# A nanobody against a bacterial DUF4313 protein

An asparagine in a loop of the target, a bacterial DUF4313 domain-containing protein, lay at the center of the patch gripped by the starting nanobody's CDR2. CDR3 rested on a set of strands and the loops beside them. Every structure and every effect on binding described here was computed, and none was measured.

Target sequence: MKTYDFKGTEVSLNFTSYRNNGALAVEMNTVPDDDSYAVITVNLNSPLQNDTMAFVDENNLPGIGAWLKKHRIAKPLGFIQRSGFCSYELYSFLRHE

Starting nanobody: QVQLVESGGGLVQPGGRLRLSCAASGFTFSTRLMQWYRQSPGTERELVAAIYPLSGKTDYGDSVKGRFTISRDNAKTTVYLEMNSLKPEDTATYYCSATRLDDEYWGRGTQVTVSS

Co-folded model of the target and the binder:
């Protein structure tokens, strides 16, 4: 299991999906306790090109975009969508295999 | 069992103030987006305020900015809405919600009535 440092907290990532539409969901859990820490993604219910794409929650996780790039977990696609009070940028999550 | 219980509503004169509370139990409170919504008869439910669980960022609807303040207390598993300078247009049932991934929980609501 790969682990990372996010602002001084050791975390692991869980790649799963939203139940309502199958969209990519990425959770951040603490290590070694495996407790829920945060959800990186947000489900805006927009049709996406493929299952590697997800909007990223910079509002709850300031700096998450730069962190994803630094660790080669995801790259920004430049598409921004507003929902509720906030705007969210679309990322492509990198997968091995 | 999951519960969200709002309290603190009531009848108040224009210009008055109220403090709403939403006590939560039966789920992990500290990781959830907490929001206040309101609804008047014949209208759609309106998002009023939000507070993010990790960043603590707060956001407000335009009609309540500067008058309402959302806050949370993770130790007491409670979210608050401090309402100042109340107007007749603020009359509504106020609901709190708790959201993580697909899971969304709602309270039963508390009535706020602002009348002369």
């Amino acid at each position: 299991m790969k682990t990372y440092d996010f602002k001084g907290t050791e975390v692991s990532l869980n790649f799963t999906s939203y139940r309502n539409n199958g969209a990519l969901a990425v959770e951040m859990n603490t290590v070694p306790d495996d407790d829920s820490y945060a959800v990186i993604t947000v489900n805006l219910n927009s049709p996406l090109q493929n299952d590697t794409m997800a909007f990223v929650d910079e509002n709850n996780l300031p700096g998450i975009g730069a962190w994803l790039k630094k660790h080669r977990i995801a790259k920004p696609l430049g598409f921004i969508q507003r929902s509720g009070f906030c705007s969210y940028e679309l990322y492509s999550f990198l997968r091995h295999e | 069992q999951v519960q969200l219980v709002e309290s603190g509503g009531g009848l108040v004169q224009p210009g008055g103030r109220l403090r709403l509370s939403c006590a939560a139990s039966g789920f992990t409170f500290s990781t959830r987006l907490m929001q206040w919504y309101r609804q008047s008869p014949g209208t759609e439910r309106e998002l009023v305020a939000a507070i993010y669980p990790l960043s603590g960022k707060t956001d407000y609807g335009d009609s309540v900015k500067g008058r309402f303040t959302i806050s949370r207390d993770n130790a007491k598993t409670t979210v608050y809405l401090e309402m100042n300078s109340l107007k007749p247009e603020d009359t509504a049932t106020y609901y709190c919600s708790a959201t993580r991934l697909d899971d969304e929980y709602w309270g039963r609501g508390t009535q706020v009535t602002v009348s002369s």

Residues are numbered sequentially along each chain, without an antibody numbering scheme. All swaps were in the nanobody, and each mutant was compared with the parent, the best design up to that point.

## The N60 loop and the strand face

L54V shortened a CDR2 leucine that touched the target's Y37 and L61 and made a backbone hydrogen bond to its N60. The mutant outperformed the parent in silico. Valine kept all of this and also settled against N60, so a compact, branched side chain may fit more closely here. V54 was carried forward.

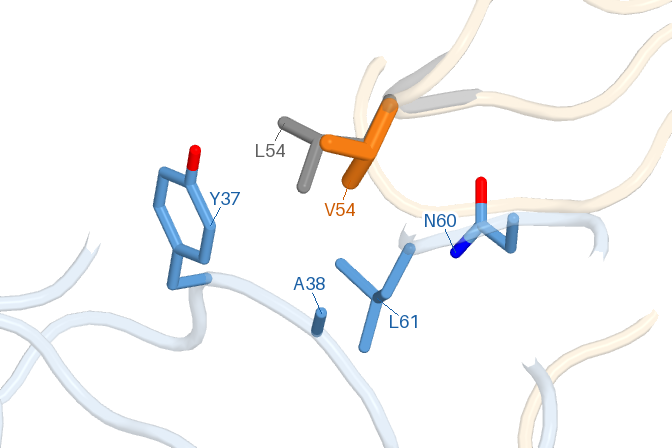
L54V beside target Y37, A38, N60 and L61, with the old side chain in gray, the new one in orange and the target's residues in blue. Only one of the repeated predictions is pictured each time, with dashes for its possible hydrogen bonds; the text counts only contacts that most of the models share.

In CDR3, L101H replaced a leucine lying across the target's Y18, E27 and V39. This swap was computed to be unfavorable. Histidine held Y18 and V39 and reached A25, but left E27. A polar ring probably suited this largely nonpolar patch less well than leucine did.

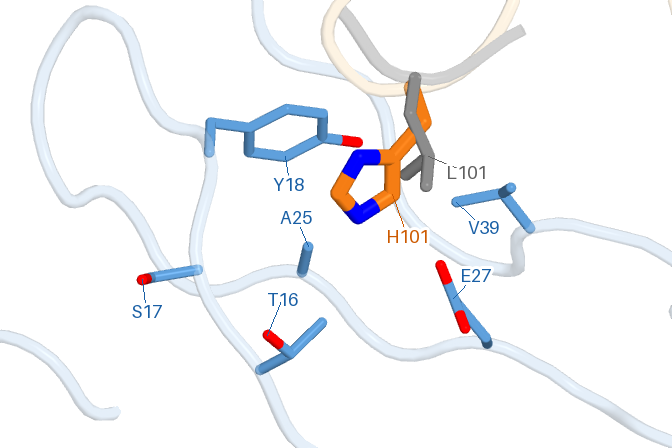
L101H with target Y18, A25, E27 and V39.

Y52A+S55L altered two CDR2 residues. Y52 had leaned on the target's N59, N60 and C86 and hydrogen-bonded to its Y88, while S55 had hydrogen-bonded to N59 and N60 and touched P62. The pair underperformed badly in silico, and the nanobody could no longer be placed reliably on the target. Losing the ring, crowding the serine's site or both could have been responsible.

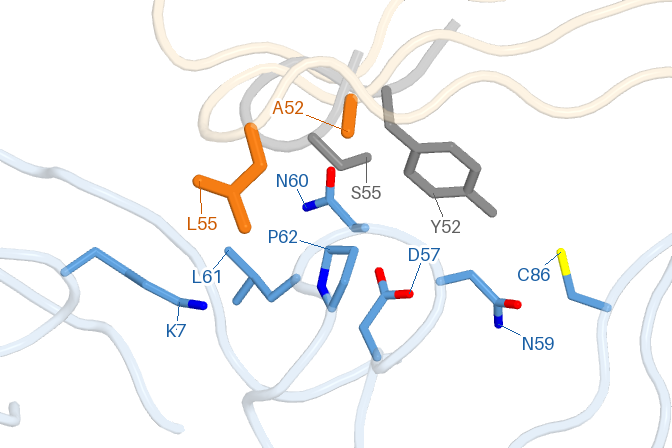
Y52A+S55L near target N59, N60, P62 and C86.

D102H changed a CDR3 aspartate that touched the target's Y18 and R19 and hydrogen-bonded to the R19 backbone. It was computed to be strongly unfavorable. Histidine retained only contact with R19. Nearby, binder L101 lost target E27, and binder D103 lost its salt bridge to R19. The aspartate's hydrogen bond may have held this stretch of CDR3 in position.

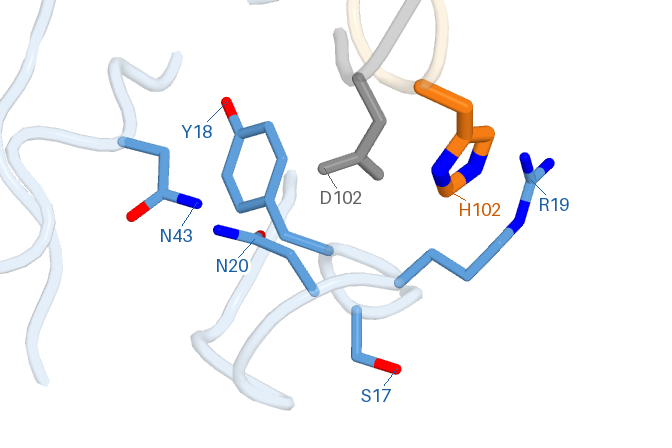
D102H next to target Y18, R19 and N20.

## The CDR2 tip and the contacts around it

P53A+V54F replaced a proline resting on the target's N60 and the valine that met its Y37, N60 and L61. In silico, this mutant underperformed by a wide margin. F54 reached target A38, A53 made a backbone hydrogen bond to N60, and binder T31 and R32 gained hydrogen bonds to target Y37 and S36, respectively. However, binder Y52 lost its bond to Y88, and binder S55 lost its backbone bonds to N60. The added bulk or the missing proline probably shifted the loop, and the new contacts did not compensate.

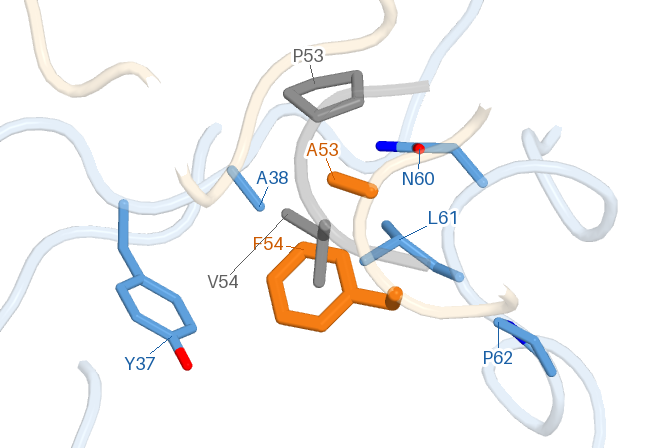
P53A+V54F among target Y37, A38, N60 and L61.

S55I+R100K exchanged the serine bonded to the target's N59 and N60, along with a CDR3 arginine that formed a salt bridge with target E27, hydrogen-bonded to S36 and touched V39. The combination was computed to be highly unfavorable, and no dependable binding geometry emerged. Isoleucine lacks serine's hydroxyl, and lysine keeps the charge but offers fewer hydrogen-bond donors than arginine. Either change might have mattered.

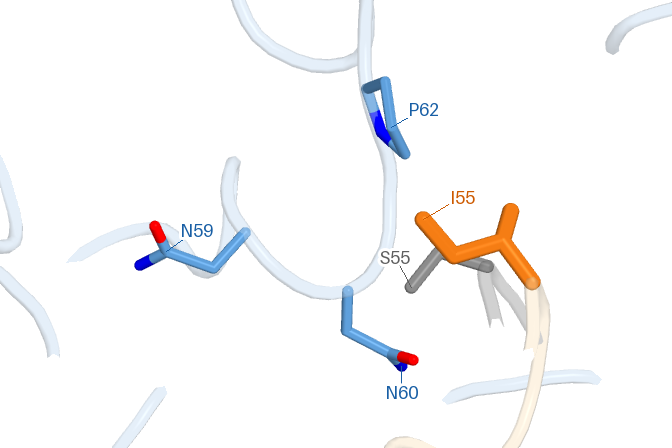
S55I beside target N59, N60 and P62.

L101G removed the side chain that spanned the target's Y18, E27 and V39. The mutant underperformed in silico. Glycine merely grazed target N20 and N43, which suggested that CDR3 had moved. Both the lost nonpolar surface and a more flexible backbone were plausible causes.

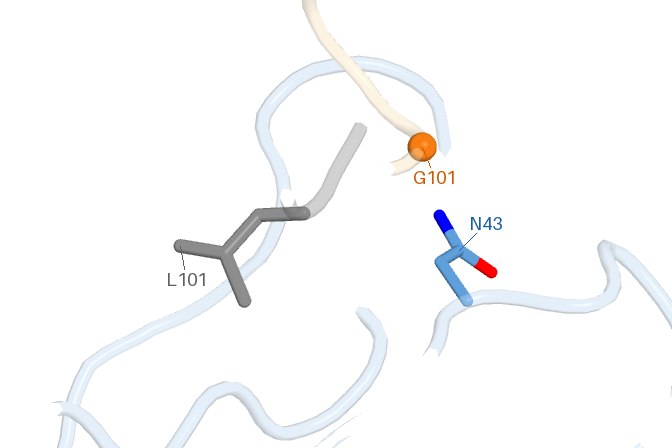
L101G near target N43, with the old binder laid onto the new pose.

K57Q took the charge off a CDR2 lysine that lay against the target's N59. The computed effect was neutral, and the parent was retained. Glutamine made the same contact, so a positive charge did not seem necessary there.

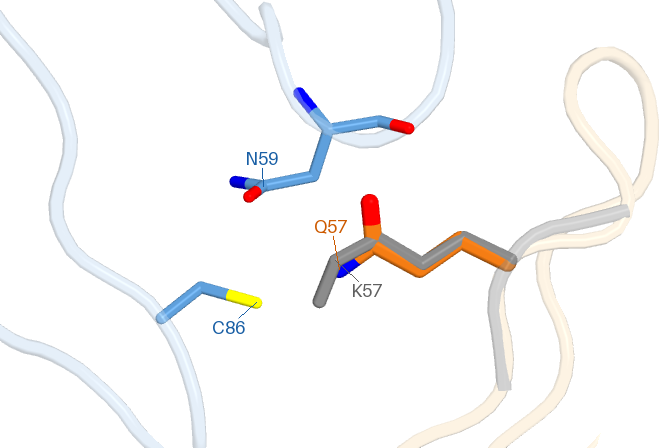
K57Q with target N59 and C86.

T31H+V54F combined a swap in CDR1, where threonine touched the target's S36, with a ring in place of the valine by target Y37, N60 and L61. It fell far short of the parent in silico. H31 hydrogen-bonded to the S36 backbone, and F54 kept valine's contacts while extending to target F6, so the contacts did not explain the drop. Both F54 mutants had fared very poorly, hinting that the ring was too large, although it was never tested alone.

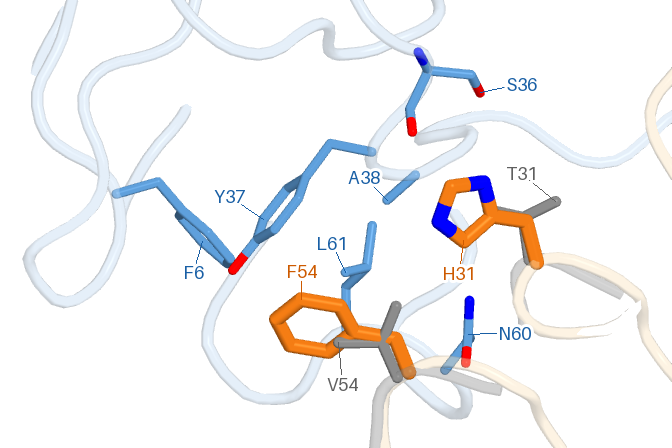
T31H+V54F with target F6, S36, Y37, N60 and L61.

## R19 and the surface between N60 and C86

D103Y replaced the CDR3 aspartate that formed a salt bridge with the target's R19. The swap was computed to be unfavorable. Tyrosine still lay against R19, but a bulky, neutral ring was probably a poorer neighbor for arginine than an acidic side chain.

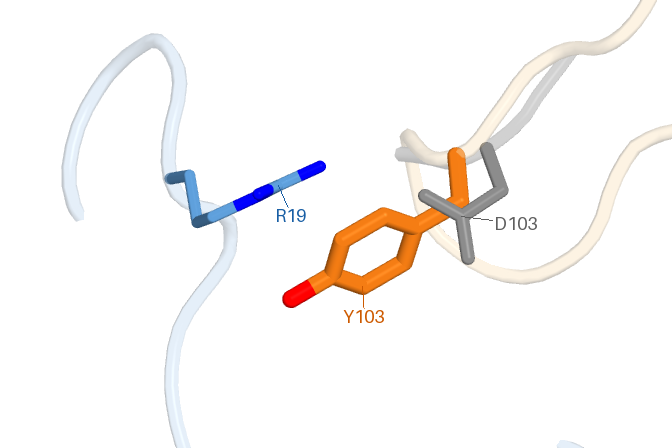
D103Y next to target R19.

Y52N+D103N put asparagine in place of both the tyrosine by target N59, N60, C86 and Y88 and the aspartate paired with target R19. A large loss followed in silico, and the model gave no trustworthy arrangement of the complex. An aromatic surface and a negative charge had gone together, so their shares could not be separated.

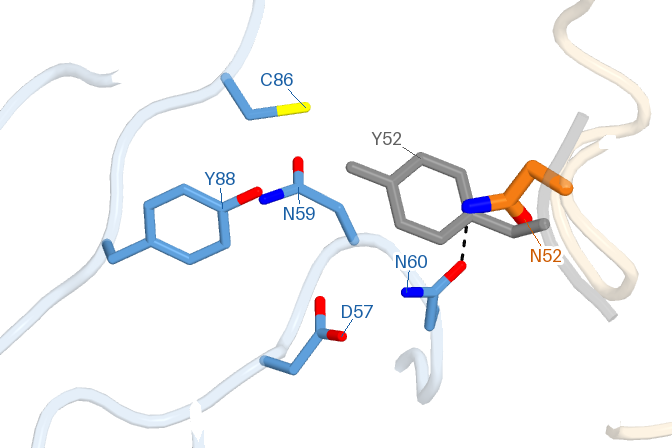
Y52N near target N59, N60, C86 and Y88.

P53V changed only the CDR2 proline that touched the target's N60. It was computed to be very unfavorable. Valine made a backbone hydrogen bond to N60, and binder R32 picked up target V42, but binder R100 lost its hold on target E27, S36 and V39. Since the damage appeared in another loop, proline's rigidity may have helped orient the whole nanobody.

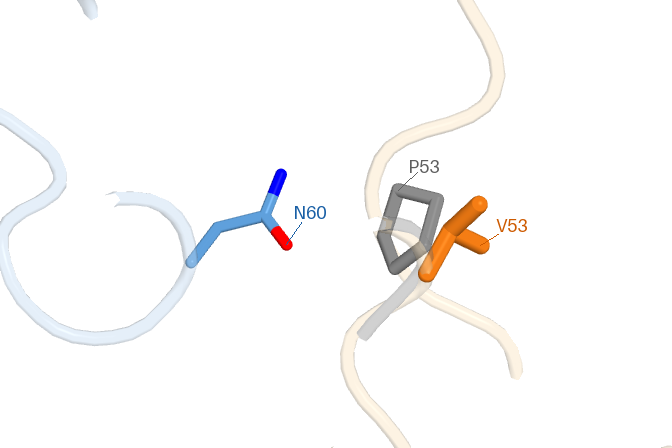
P53V beside target N60.

Y52L+P53Q replaced the tyrosine that met the target's N59, N60, C86 and Y88, together with the proline on N60. This mutant underperformed severely in silico. L52 kept N59 and N60 but reached neither C86 nor Y88. Q53 touched N60 and bonded to it through the backbone, while binder K57 lost target N59. A smaller side chain at 52 and a looser backbone at 53 may both have contributed.

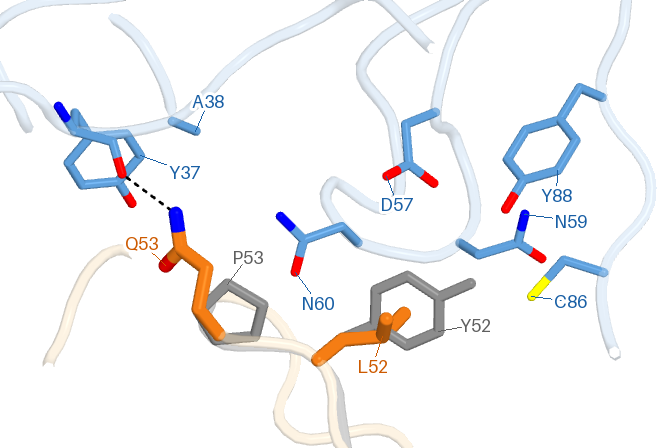
Y52L+P53Q with target N59, N60, C86 and Y88.

Y52W+L101M enlarged the ring that touched target N59, N60 and C86 and bonded to Y88, and exchanged the leucine on target Y18, E27 and V39. The pair was computed to be favorable and became the parent. W52 kept the same packing partners without the Y88 bond, which therefore looked dispensable. M101 added A25 to leucine's contacts. A broader ring and a flexible nonpolar chain may each have fitted better, but neither swap was isolated.

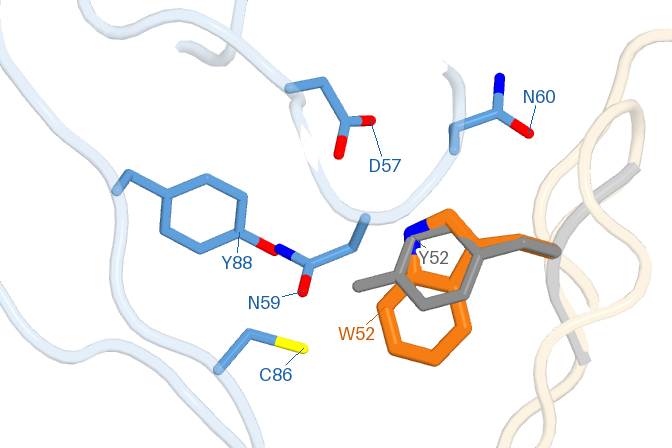
Y52W against target N59, N60, C86 and Y88.

D103E lengthened the acidic side chain paired with the target's R19. In silico the mutant was about level with the parent, and it was not kept. Glutamate only brushed R19, so a well-formed salt bridge seemed unnecessary. The earlier tyrosine may instead have suffered from its bulk or from lacking a negative charge.

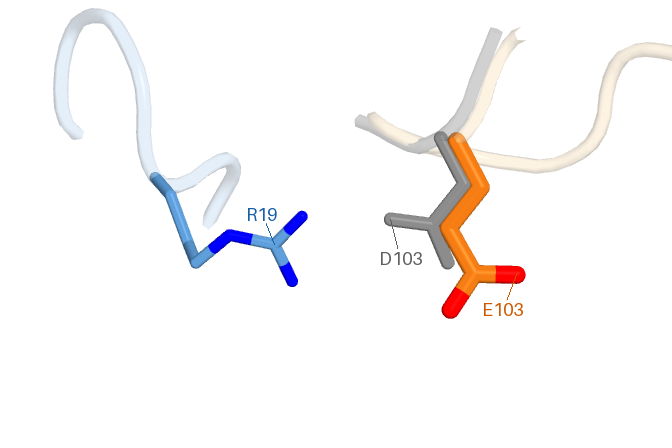
D103E with target R19.

## F85 and the CDR3 patch

D59G+T99K removed a CDR2 aspartate that lay against the target's F85 and changed a CDR3 threonine with no lasting target contact. This mutant outperformed the parent in silico, and both swaps were carried forward. G59 scarcely met F85, and K99 also had no consistent partner, so no new contact accounted for the gain. Taking a carboxylate away from a nonpolar ring may have helped, though an indirect effect of the lysine was also possible.

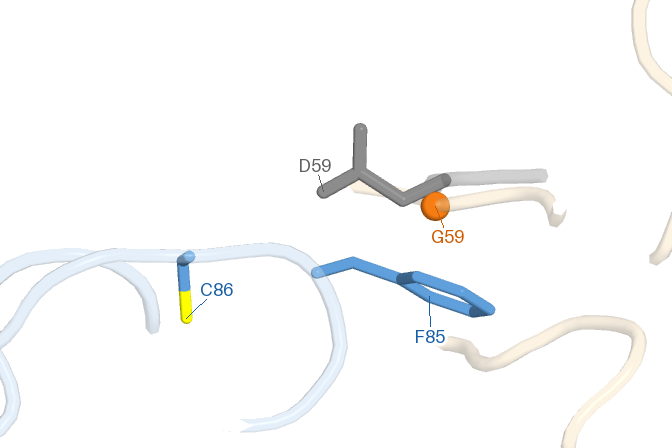
D59G near target F85 and C86.

K57R+M101V changed the lysine on the target's N59 and the methionine that, in this parent, covered target Y18, A25 and V39. Together the swaps were computed to be unfavorable. R57 added contact with target P62, whereas V101 no longer reached A25. Valine may have been too short for the patch, but a cost from the arginine could not be excluded.

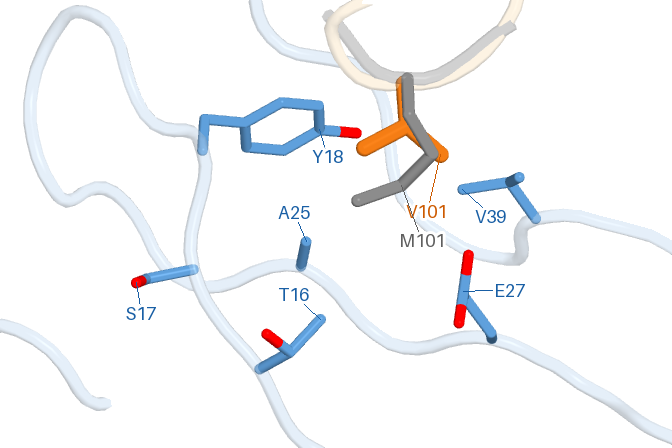
M101V with target Y18, A25 and V39.

M101F+D102E replaced that same methionine and the aspartate that touched target Y18 and bonded to the R19 backbone. The parent outperformed this mutant in silico. E102 preserved aspartate's contacts, while F101 kept Y18 and A25 but traded V39 for T16. The rigid ring may have sat off-center, or the longer acid may have strained the loop.

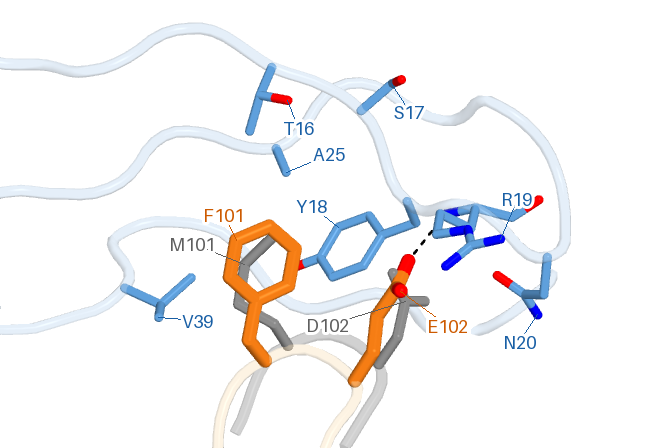
M101F+D102E among target T16, Y18, R19, A25 and V39.

V54L+R100A restored leucine at the site by target Y37, N60 and L61 and truncated the arginine that engaged target E27, S36 and V39. The result was computed to be unfavorable. A100 had no persistent target contact, and L54 missed L61. Binder S55 also lost a backbone bond to N60, and binder D102 lost Y18. Removing arginine's interactions probably cost something, but leucine had already trailed valine on its own.

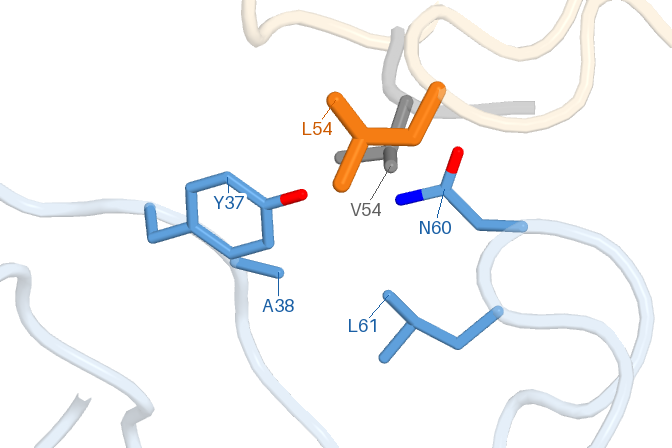
V54L beside target Y37, A38, N60 and L61.

## The whole interface

The best design overall carried Y52W+L54V+D59G+T99K+L101M. It outperformed the starting nanobody by a large margin in silico, and its interface was predicted with confidence.

Final nanobody: QVQLVESGGGLVQPGGRLRLSCAASGFTFSTRLMQWYRQSPGTERELVAAIWPVSGKTGYGDSVKGRFTISRDNAKTTVYLEMNSLKPEDTATYYCSAKRMDDEYWGRGTQVTVSS

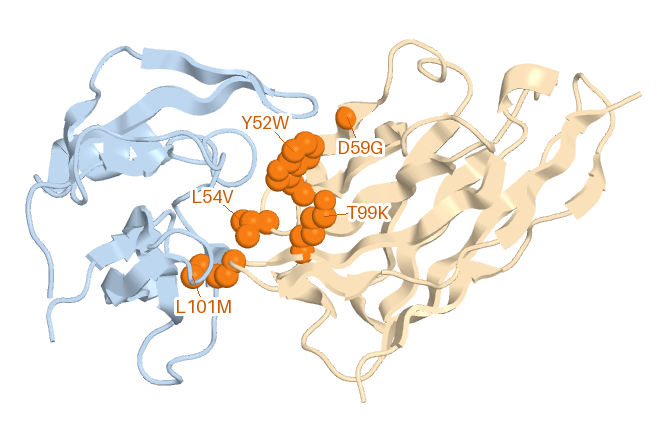
The final complex, with the target in pale blue, the binder in pale orange and side chains that differ from the start as orange spheres.

The predictions favored a CDR2 fitted closely to the target's N59–P62 loop. That meant a large aromatic residue at binder position 52 to cover N59, N60 and C86, proline at 53, and a compact valine at 54 against Y37, N60 and L61. Serine at 55 supplied hydrogen bonds to N59 and N60, although its replacements were only tried alongside other swaps. Position 57 accepted lysine or glutamine. Target F85 was met by binder L47 and A50, and glycine at 59 was favored in combination with lysine at 99.

In CDR3, the predictions favored arginine at 100 facing target E27 and S36, a flexible nonpolar side chain such as methionine at 101 across Y18, A25 and V39, and aspartate at 102 bonded to the R19 backbone. Position 103 accepted either acid, and its salt bridge was absent from the final model.

The predictions argued against replacing binder P53 and against histidine at 102, histidine or glycine at 101, and tyrosine at 103. On the weaker evidence of paired swaps, they also disfavored smaller, non-aromatic residues at 52, phenylalanine at 54, bulky nonpolar residues at 55, valine or phenylalanine at 101, and loss of R100.